Researcher: The target is a bacterial PIN domain-containing protein: MPLYVLDTDHLSLLQRGNETIGTHLITVSPREIAITVVSLEEQLRGWLAVINKATTSEQRIKAYYRLKEITQGFSELNILDYNQQADKLFEQFRKEKIRIGTQDLRIACIVLAHNGVLLTRNLRDFSQVLGLQTQDWSV

The starting design is an antibody Fv: VH: EVQLLESGGGLVQPGGSLRLSCAASGFIFSLYFMSWVRQAPGKGLEWVSAIFPSFDVKYYADSVKGRFTISRDNSKNTLYLQMNSLRAEDTAVYYCAKISNSRFYWGQGTLVTVSS VL: DIQMTQSPSSLSASVGDRVTITCRASQSVGNRLNWYQQKPGKAPKLLIYAASNLESGVPSRFSGSGSGTDFTLTISSLQPEDFATYYCQQLNLSSGFTFGQGTKVEIK

Predicted structure:
């Protein structure tokens, strides 16, 4: 059974209650759904920036509460590791000078290393990654 | 074996409030979409609400939006439905359901009666 | 919202009869349609998922067909335990997982 891996954008859409992604999610087992640790990194980086910008007591309280909520939400997800095979693939593709952002390439390599299907709206850019299967669950 | 046990039903007056609980076992509760579905006596099935396992993502039928709140406590393997501003047409058996692979897996239901 | 209309609302049949129940969606639901059996005082039991797939443990006399807007549940040879109410359900979250009004199958 395929492992379906949300990219950061699909994860964000799901978190905002996107009903099309939600409909797709109910058609599979939740054991078949994952994200990458890179998507976790990207969301955490965003929340650390919000905390850094907080200048009032109210803003600080809300920002730290939201950080706690986000980490609790991630603890309930299957998060794929950036393992040795993913790093090896990354180094190989970087030598081939594939024109895709560094973080997107790390996501692609994690998905390849776990034999997954990447869920993304950016099908064109990811088509550059040989062997990567992709789908768009926002449609 | 999946088991879903609803509780908290009873008799309540119009305008009142009631909280339903659903105790879940036999699966990793924190992974699954959960839902409430109701059935008025002698009537058909009506979907009420659903909740995604994380990030507090919730969905409601228009008939209950603003009055009902779905929630979950993953540490207690429990799904909740807070029902406020109850009306006679909310009278029904309320079922807890687990959703997976296009399938609803149902509990046994708890009866809510809204009557003067 | 997608409305689901079942036909007939009720029917009478004898053991051994072939029974056909239809479900029409107000908009296309693709193959995202389930069929349920419900007996008095019990929760619904899944029979068919994704329009035509038989759930594990359900007898082969049950079958489902159709796609888009028109769907059919067939019981090829009615058995005593099949007297129940049957529901279709569409599974698009944006439309709220709506059910048909039900079809009651009674003994003749």
């Amino acid at each position: 059974m395929p492992l379906y891996v949300l990219d950061t954008d699909h994860l964000s859409l799901l978190q905002r209650g996107n009903e099309t992604i939600g409909t797709h999610l109910i058609t599979v087992s939740p054991r078949e759904i994952a994200i990458t640790v890179v998507s976790l990194e990207e969301q955490l980086r965003g929340w650390l920036a919000v905390i850094n910008k907080a200048t009032t007591s109210e803003q600080r309280i809300k920002a730290y509460y939201r950080l706690k909520e986000i980490t609790q939400g991630f603890s309930e997800l299957n998060i794929l590791d950036y393992n040795q095979q993913a790093d090896k693939l990354f180094e190989q593709f970087r030598k081939e000078k594939i024109r895709i952002g560094t973080q997107d390439l790390r996501i692609a390599c994690i998905v390849l290393a776990h034999n997954g299907v990447l869920l993304t709206r950016n099908l064109r850019d990811f088509s550059q990654v040989l062997g990567l299967q992709t789908q768009d669950w926002s449609v | 074996e999946v088991q879903l046990l609803e509780s908290g039903g009873g008799l309540v007056q119009p305008g009142g409030s009631l909280r339903l609980s659903c105790a879940a076992s036999g699966f990793i509760f924190s992974l699954y979409f959960m839902s409430w579905v109701r059935q008025a006596p002698g009537k058909g099935l009506e979907w009420v609400s659903a909740i995604f396992p994380s990030f507090d993502v919730k969905y409601y039928a228009d008939s209950v939006k603003g009055r009902f709140t779905i929630s979950r406590d993953n540490s207690k393997n429990t799904l909740y439905l807070q029902m406020n501003s109850l009306r006679a047409e909310d009278t029904a058996v309320y079922y807890c359901a687990k959703i997976s692979n296009s399938r609803f897996y149902w509990g046994q239901g708890t009866l809510v009666t809204v009557s003067s | 919202d997608i409305q689901m209309t079942q036909s007939p609302s009720s029917l009478s049949a004898s053991v051994g009869d072939r029974v056909t129940i239809t479900c029409r969606a107000s908009q296309s639901v693709g193959n995202r349609l389930n069929w349920y059996q419900q007996k008095p005082g019990k929760a619904p039991k899944l029979l068919i998922y994704a329009a035509s797939n038989l759930e594990s443990g359900v007898p082969s006399r049950f079958s489902g067909s159709g796609s888009g807007t028109d769907f059919t549940l067939t019981i090829s040879s009615l058995q005593p335990e099949d007297f129940a109410t049957y529901y279709c359900q569409q599974l698009n979250l944006s439309s709220g997982f709506t059910f048909g009004q039900g079809t009651k199958v009674e003994i003749k």

How does it sit?

Modeller: It lies across a largely helical patch. Numbering is sequential along each chain, and residues not marked heavy or light are the target's. Heavy Phe33 and Ile99 and light Leu91 and Phe97 surround Ile26. Heavy Asn101 and Ser102 make backbone-to-backbone hydrogen bonds there, while CDR-H2 stretches from Glu19 to Leu77. All structures and binding effects here are computed, not measured.

Researcher: What happens with heavy S30I plus light R32Y/S94I?

Modeller: Heavy Ser30 has no steady contact, light Arg32 touches Thr23, and light Ser94 touches Glu19. Predicted affinity is lower, so the starting design stays. Heavy Ile30 reaches Glu76, light Tyr32 adds Thr27, and light Ile94 still meets Glu19. Both isoleucines put hydrocarbon against acidic side chains, which may be a poor match.

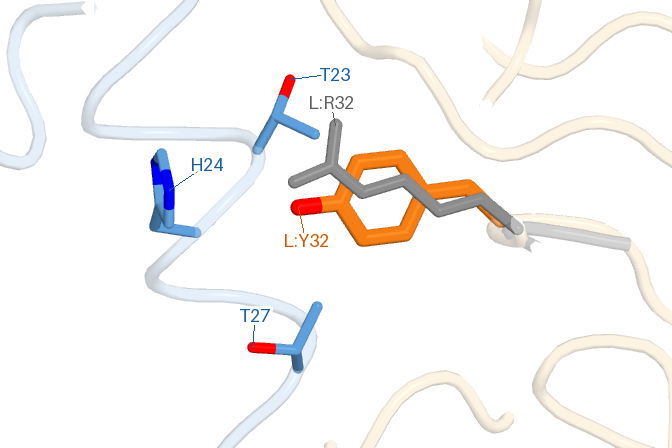
Light R32Y beside Thr23, His24 and Thr27, with the old side chain gray, the new one orange and target residues blue. Here and below, any dashes link polar atoms that lie close in one sampled model; the text counts only contacts that most of the models share.

Researcher: And heavy Y32R/F52W/F55A?

Modeller: Heavy Tyr32 rests on Pro30, heavy Phe52 on Leu14 and Leu25, and heavy Phe55 among Leu11, Gln15, Gly73, Phe74 and Leu77. The calculation strongly disfavors this mutant and finds no reliable placement for it. Stripping a ring from that mostly hydrophobic patch could be costly, but the mutations can't be separated.

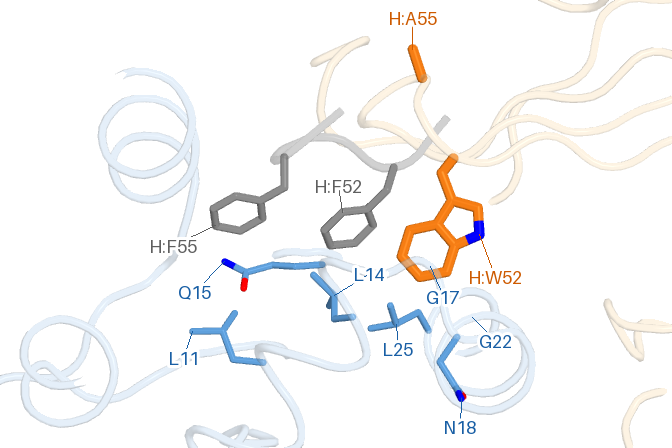
Heavy F52W/F55A near Leu11, Leu14, Gln15 and Leu25.

Researcher: What about heavy I28W/Y32G/S102P?

Modeller: Heavy Ile28 grazes Arg31, heavy Tyr32 covers Pro30, and heavy Ser102 bonds to the Ile26 backbone. This is expected to be a much weaker binder, with its position on the target uncertain. Proline has no backbone NH and restricts loop shape, so it may disrupt the pairing with Ile26.

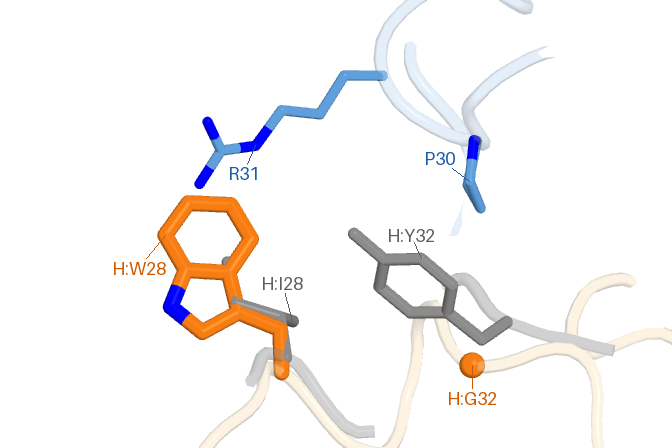
Heavy I28W/Y32G with Pro30 and Arg31.

Researcher: Suppose heavy F33L/S102P is combined with light L91V?

Modeller: All three original residues meet Ile26, and heavy Phe33 also meets Leu25. The mutant underperforms badly in silico, again without a dependable binding mode. The recurring proline is a suspect, though two side chains around Ile26 also shrink.

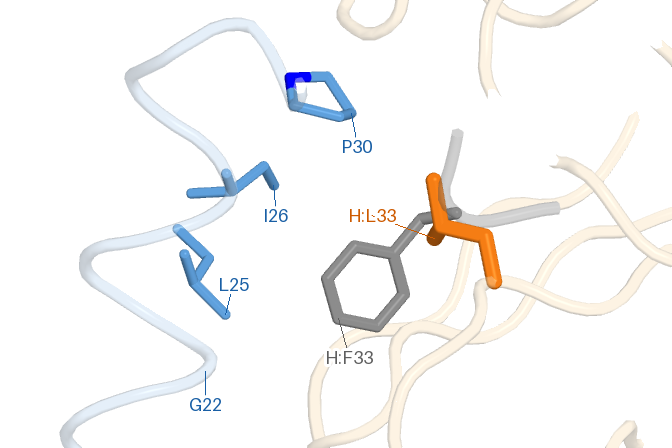
Heavy F33L near Gly22, Leu25, Ile26 and Pro30.

Researcher: How does heavy S30R/F33L/N101W fare?

Modeller: Heavy Ser30 has no regular partner, and heavy Phe33 covers Leu25 and Ile26. Heavy Asn101 bonds to the backbones of Ile26 and Val28 and touches Ser29. The combination is expected to reduce affinity. Heavy Arg30 only brushes Glu76, heavy Leu33 hardly reaches Ile26, and heavy Trp101 loses the Val28 hydrogen bond. That lost bond may contribute.

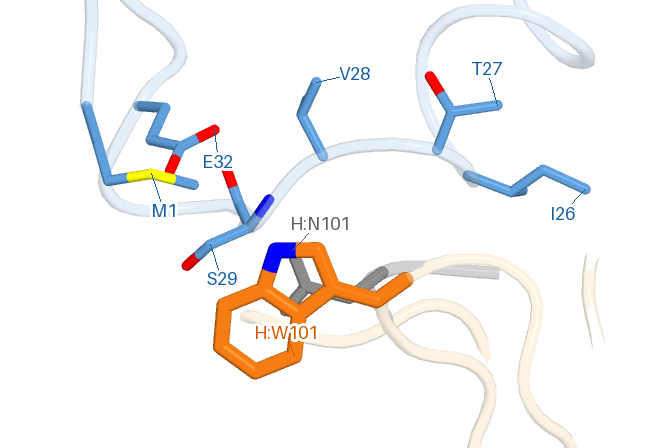
Heavy N101W with Ile26, Thr27, Val28 and Ser29.

Researcher: What does heavy S102Q do alone?

Modeller: The serine's contact is its backbone bond to Ile26. With glutamine, predicted affinity is higher, and this becomes the best design so far. The bond persists and no new contact appears, so the contacts don't explain the gain.

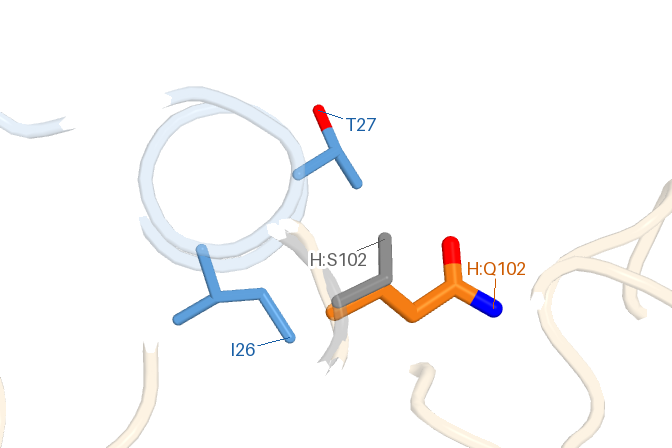
Heavy S102Q beside Ile26 and Thr27.

Researcher: Building on that, heavy I99V?

Modeller: Heavy Ile99 leans against Ile26. The mutant is expected to be a weaker binder, so isoleucine stays. Valine still touches Ile26, but with one carbon fewer it probably fills the space less well. Heavy Ser54 also loses Glu76.

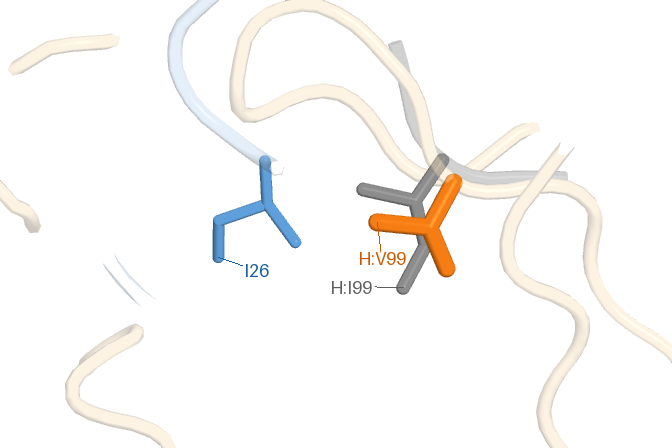
Heavy I99V against Ile26.

Researcher: And heavy S54L/F55W/S100V?

Modeller: Heavy Ser54 touches Gly73 and Glu76, heavy Phe55 fills the patch by Leu11 and Phe74, and heavy Ser100 skims Ile26, Ser29 and Pro30. The calculation disfavors this mutant. Heavy Leu54 trades Gly73 for Leu77, and heavy Val100 skims only Ile26. Heavy Trp55 keeps the old contacts and adds Ile70, including a hydrogen bond to its backbone. Those extra contacts don't account for the result.

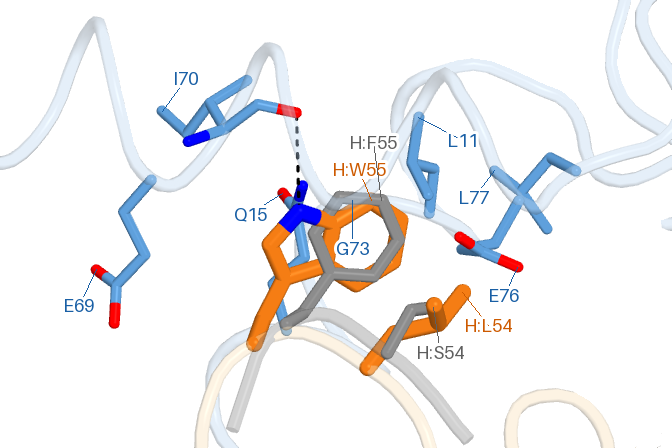
Heavy S54L/F55W near Leu11, Ile70, Gly73, Glu76 and Leu77.

Researcher: What about heavy Y32G by itself?

Modeller: The tyrosine lies against Pro30. Without it, predicted affinity is lower. Glycine makes no lasting contact, and a new salt bridge from heavy Arg72 to Glu76 doesn't compensate. Lost cover on Pro30 or a floppier CDR-H1 could be responsible.

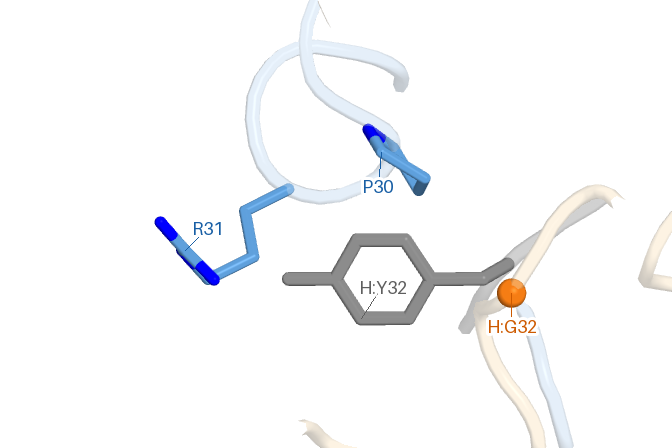
Heavy Y32G beside Pro30 and Arg31.

Researcher: How about heavy P53R/V57S/I99M?

Modeller: Heavy Pro53 grazes Glu76, heavy Val57 touches Gln15, and heavy Ile99 meets Ile26. This is expected to reduce affinity sharply. Heavy Arg53 makes only glancing contacts around Pro30 and Glu76, heavy Ser57 bonds to the Leu14 backbone, and heavy Met99 stays on Ile26. Replacing proline may loosen CDR-H2, although no mutant tests that alone.

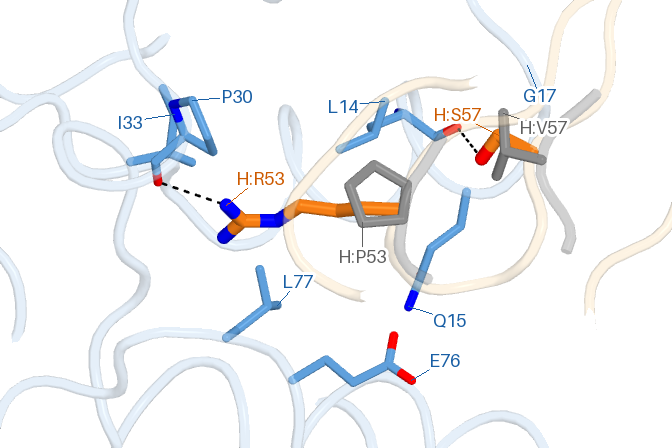
Heavy P53R/V57S near Leu14, Gln15, Pro30 and Glu76.

Researcher: What comes of heavy F29D/S54L/S100N?

Modeller: Heavy Phe29 has no steady target contact, heavy Ser54 touches Gly73 and Glu76, and heavy Ser100 skims Ile26, Ser29 and Pro30. The mutant outperforms the best design so far in silico and replaces it. Heavy Leu54 keeps both contacts and adds Leu77, while heavy Asn100 also brushes Val28. Heavy Ser30 gains a backbone hydrogen bond with Glu76, and heavy Leu31 reaches Leu77. These gains may outweigh heavy Asp29 sitting near the like-charged Glu76 and heavy Phe55 losing Gly73 and Leu77. S54L was also in a disfavored mutant, so the credit belongs to the set.

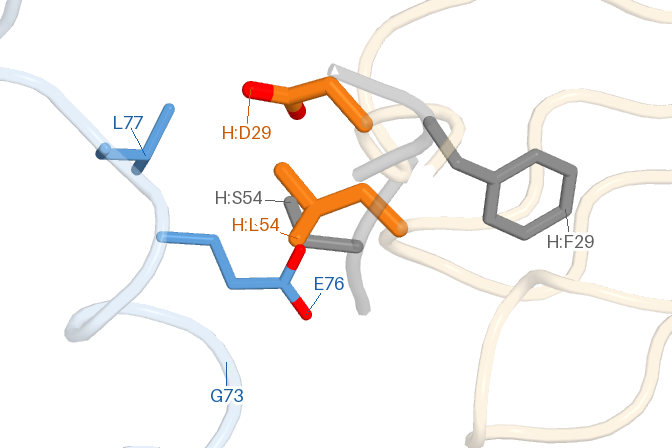
Heavy F29D/S54L with Gly73, Glu76 and Leu77.

Researcher: From there, heavy Y32D/F33L/V57I?

Modeller: Heavy Tyr32 rests on Pro30, heavy Phe33 now spans Gly22, Leu25 and Ile26, and heavy Val57 now sits by Gly17. The combination is expected to enhance affinity and is carried forward. Heavy Asp32 only grazes Pro30, heavy Leu33 keeps just Ile26, and heavy Ile57 reaches Leu14. Heavy Asp29 picks up Pro30, and heavy Leu31 swaps Leu77 for Ile33, though heavy Ser30 loses its hydrogen bonding to Glu76. CDR-H1 seems to resettle, which may explain why giving up the tyrosine is tolerated here, unlike with glycine.

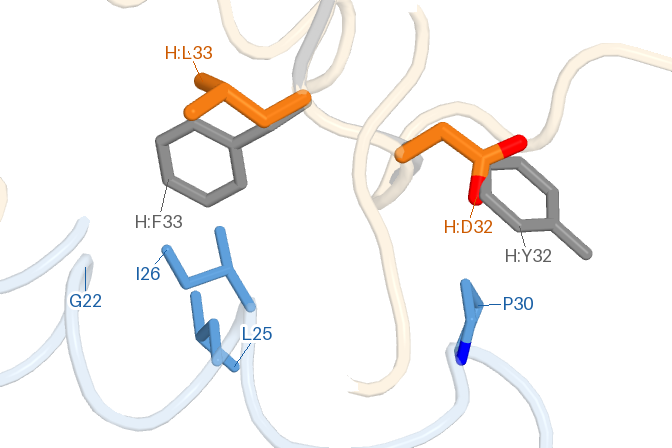
Heavy Y32D/F33L near Gly22, Leu25, Ile26 and Pro30.

Researcher: What does heavy Y59G do?

Modeller: Heavy Tyr59 lies over Gly17 and Glu19. Predicted affinity is far lower with glycine, so the tyrosine stays. The position loses steady contact, and heavy Phe52 shifts from Gly22 and Ile26 toward Leu14. The ring probably both covers the exposed backbone at Gly17 and braces its neighbours.

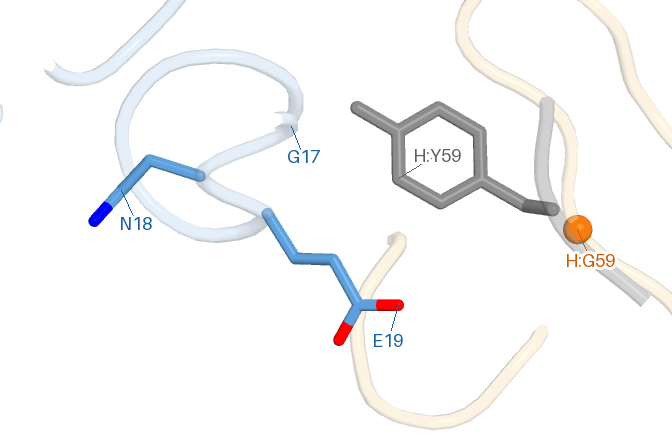
Heavy Y59G beside Gly17, Asn18 and Glu19.

Researcher: And the reversal, heavy I57V?

Modeller: Heavy Ile57 touches Leu14. Predicted affinity is about the same, and isoleucine is retained. Valine meets Gln15 instead. Either branched side chain seems to serve, suggesting the earlier gain came mainly from Y32D, F33L or both.

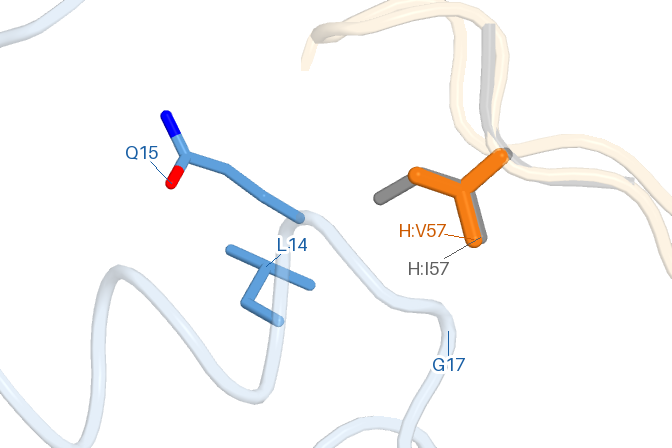
Heavy I57V with Leu14, Gln15 and Gly17.

Researcher: Which design is best overall?

Modeller: The one with heavy F29D/Y32D/F33L/S54L/V57I/S100N/S102Q. Its interface is confidently modelled, and it is expected to be a much stronger binder than the start.

Its sequence is: VH: EVQLLESGGGLVQPGGSLRLSCAASGFIDSLDLMSWVRQAPGKGLEWVSAIFPLFDIKYYADSVKGRFTISRDNSKNTLYLQMNSLRAEDTAVYYCAKINNQRFYWGQGTLVTVSS VL: DIQMTQSPSSLSASVGDRVTITCRASQSVGNRLNWYQQKPGKAPKLLIYAASNLESGVPSRFSGSGSGTDFTLTISSLQPEDFATYYCQQLNLSSGFTFGQGTKVEIK

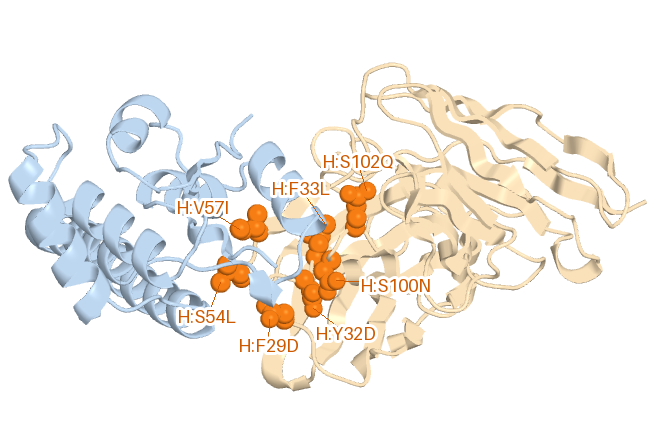
The final complex, with the target pale blue, the binder pale orange and side chains that differ from the start as orange spheres.

Researcher: So what does this target want?

Modeller: The predictions favor hydrophobic side chains around Ile26: heavy Leu33, Phe52 and Ile99, with light Leu91 and Phe97. Beside them, heavy Asn101 and Gln102 pair with the Ile26 and Val28 backbones, and light Leu93 bonds to Thr23. CDR-H2 does best with tyrosine at heavy 59 over Gly17 and Glu19, phenylalanine at 55 by Leu11, and isoleucine or valine at 57. Heavy Leu54 and the aspartates at heavy 29 and 32 are supported only in combination.

Single mutations argue against glycine at heavy 32 or 59 and valine at heavy 99. Proline at heavy 102, alanine at heavy 55 and arginine at heavy 53 appear only in strongly disfavored combinations, so the case against them is less direct. Extra contacts alone don't guarantee higher predicted affinity.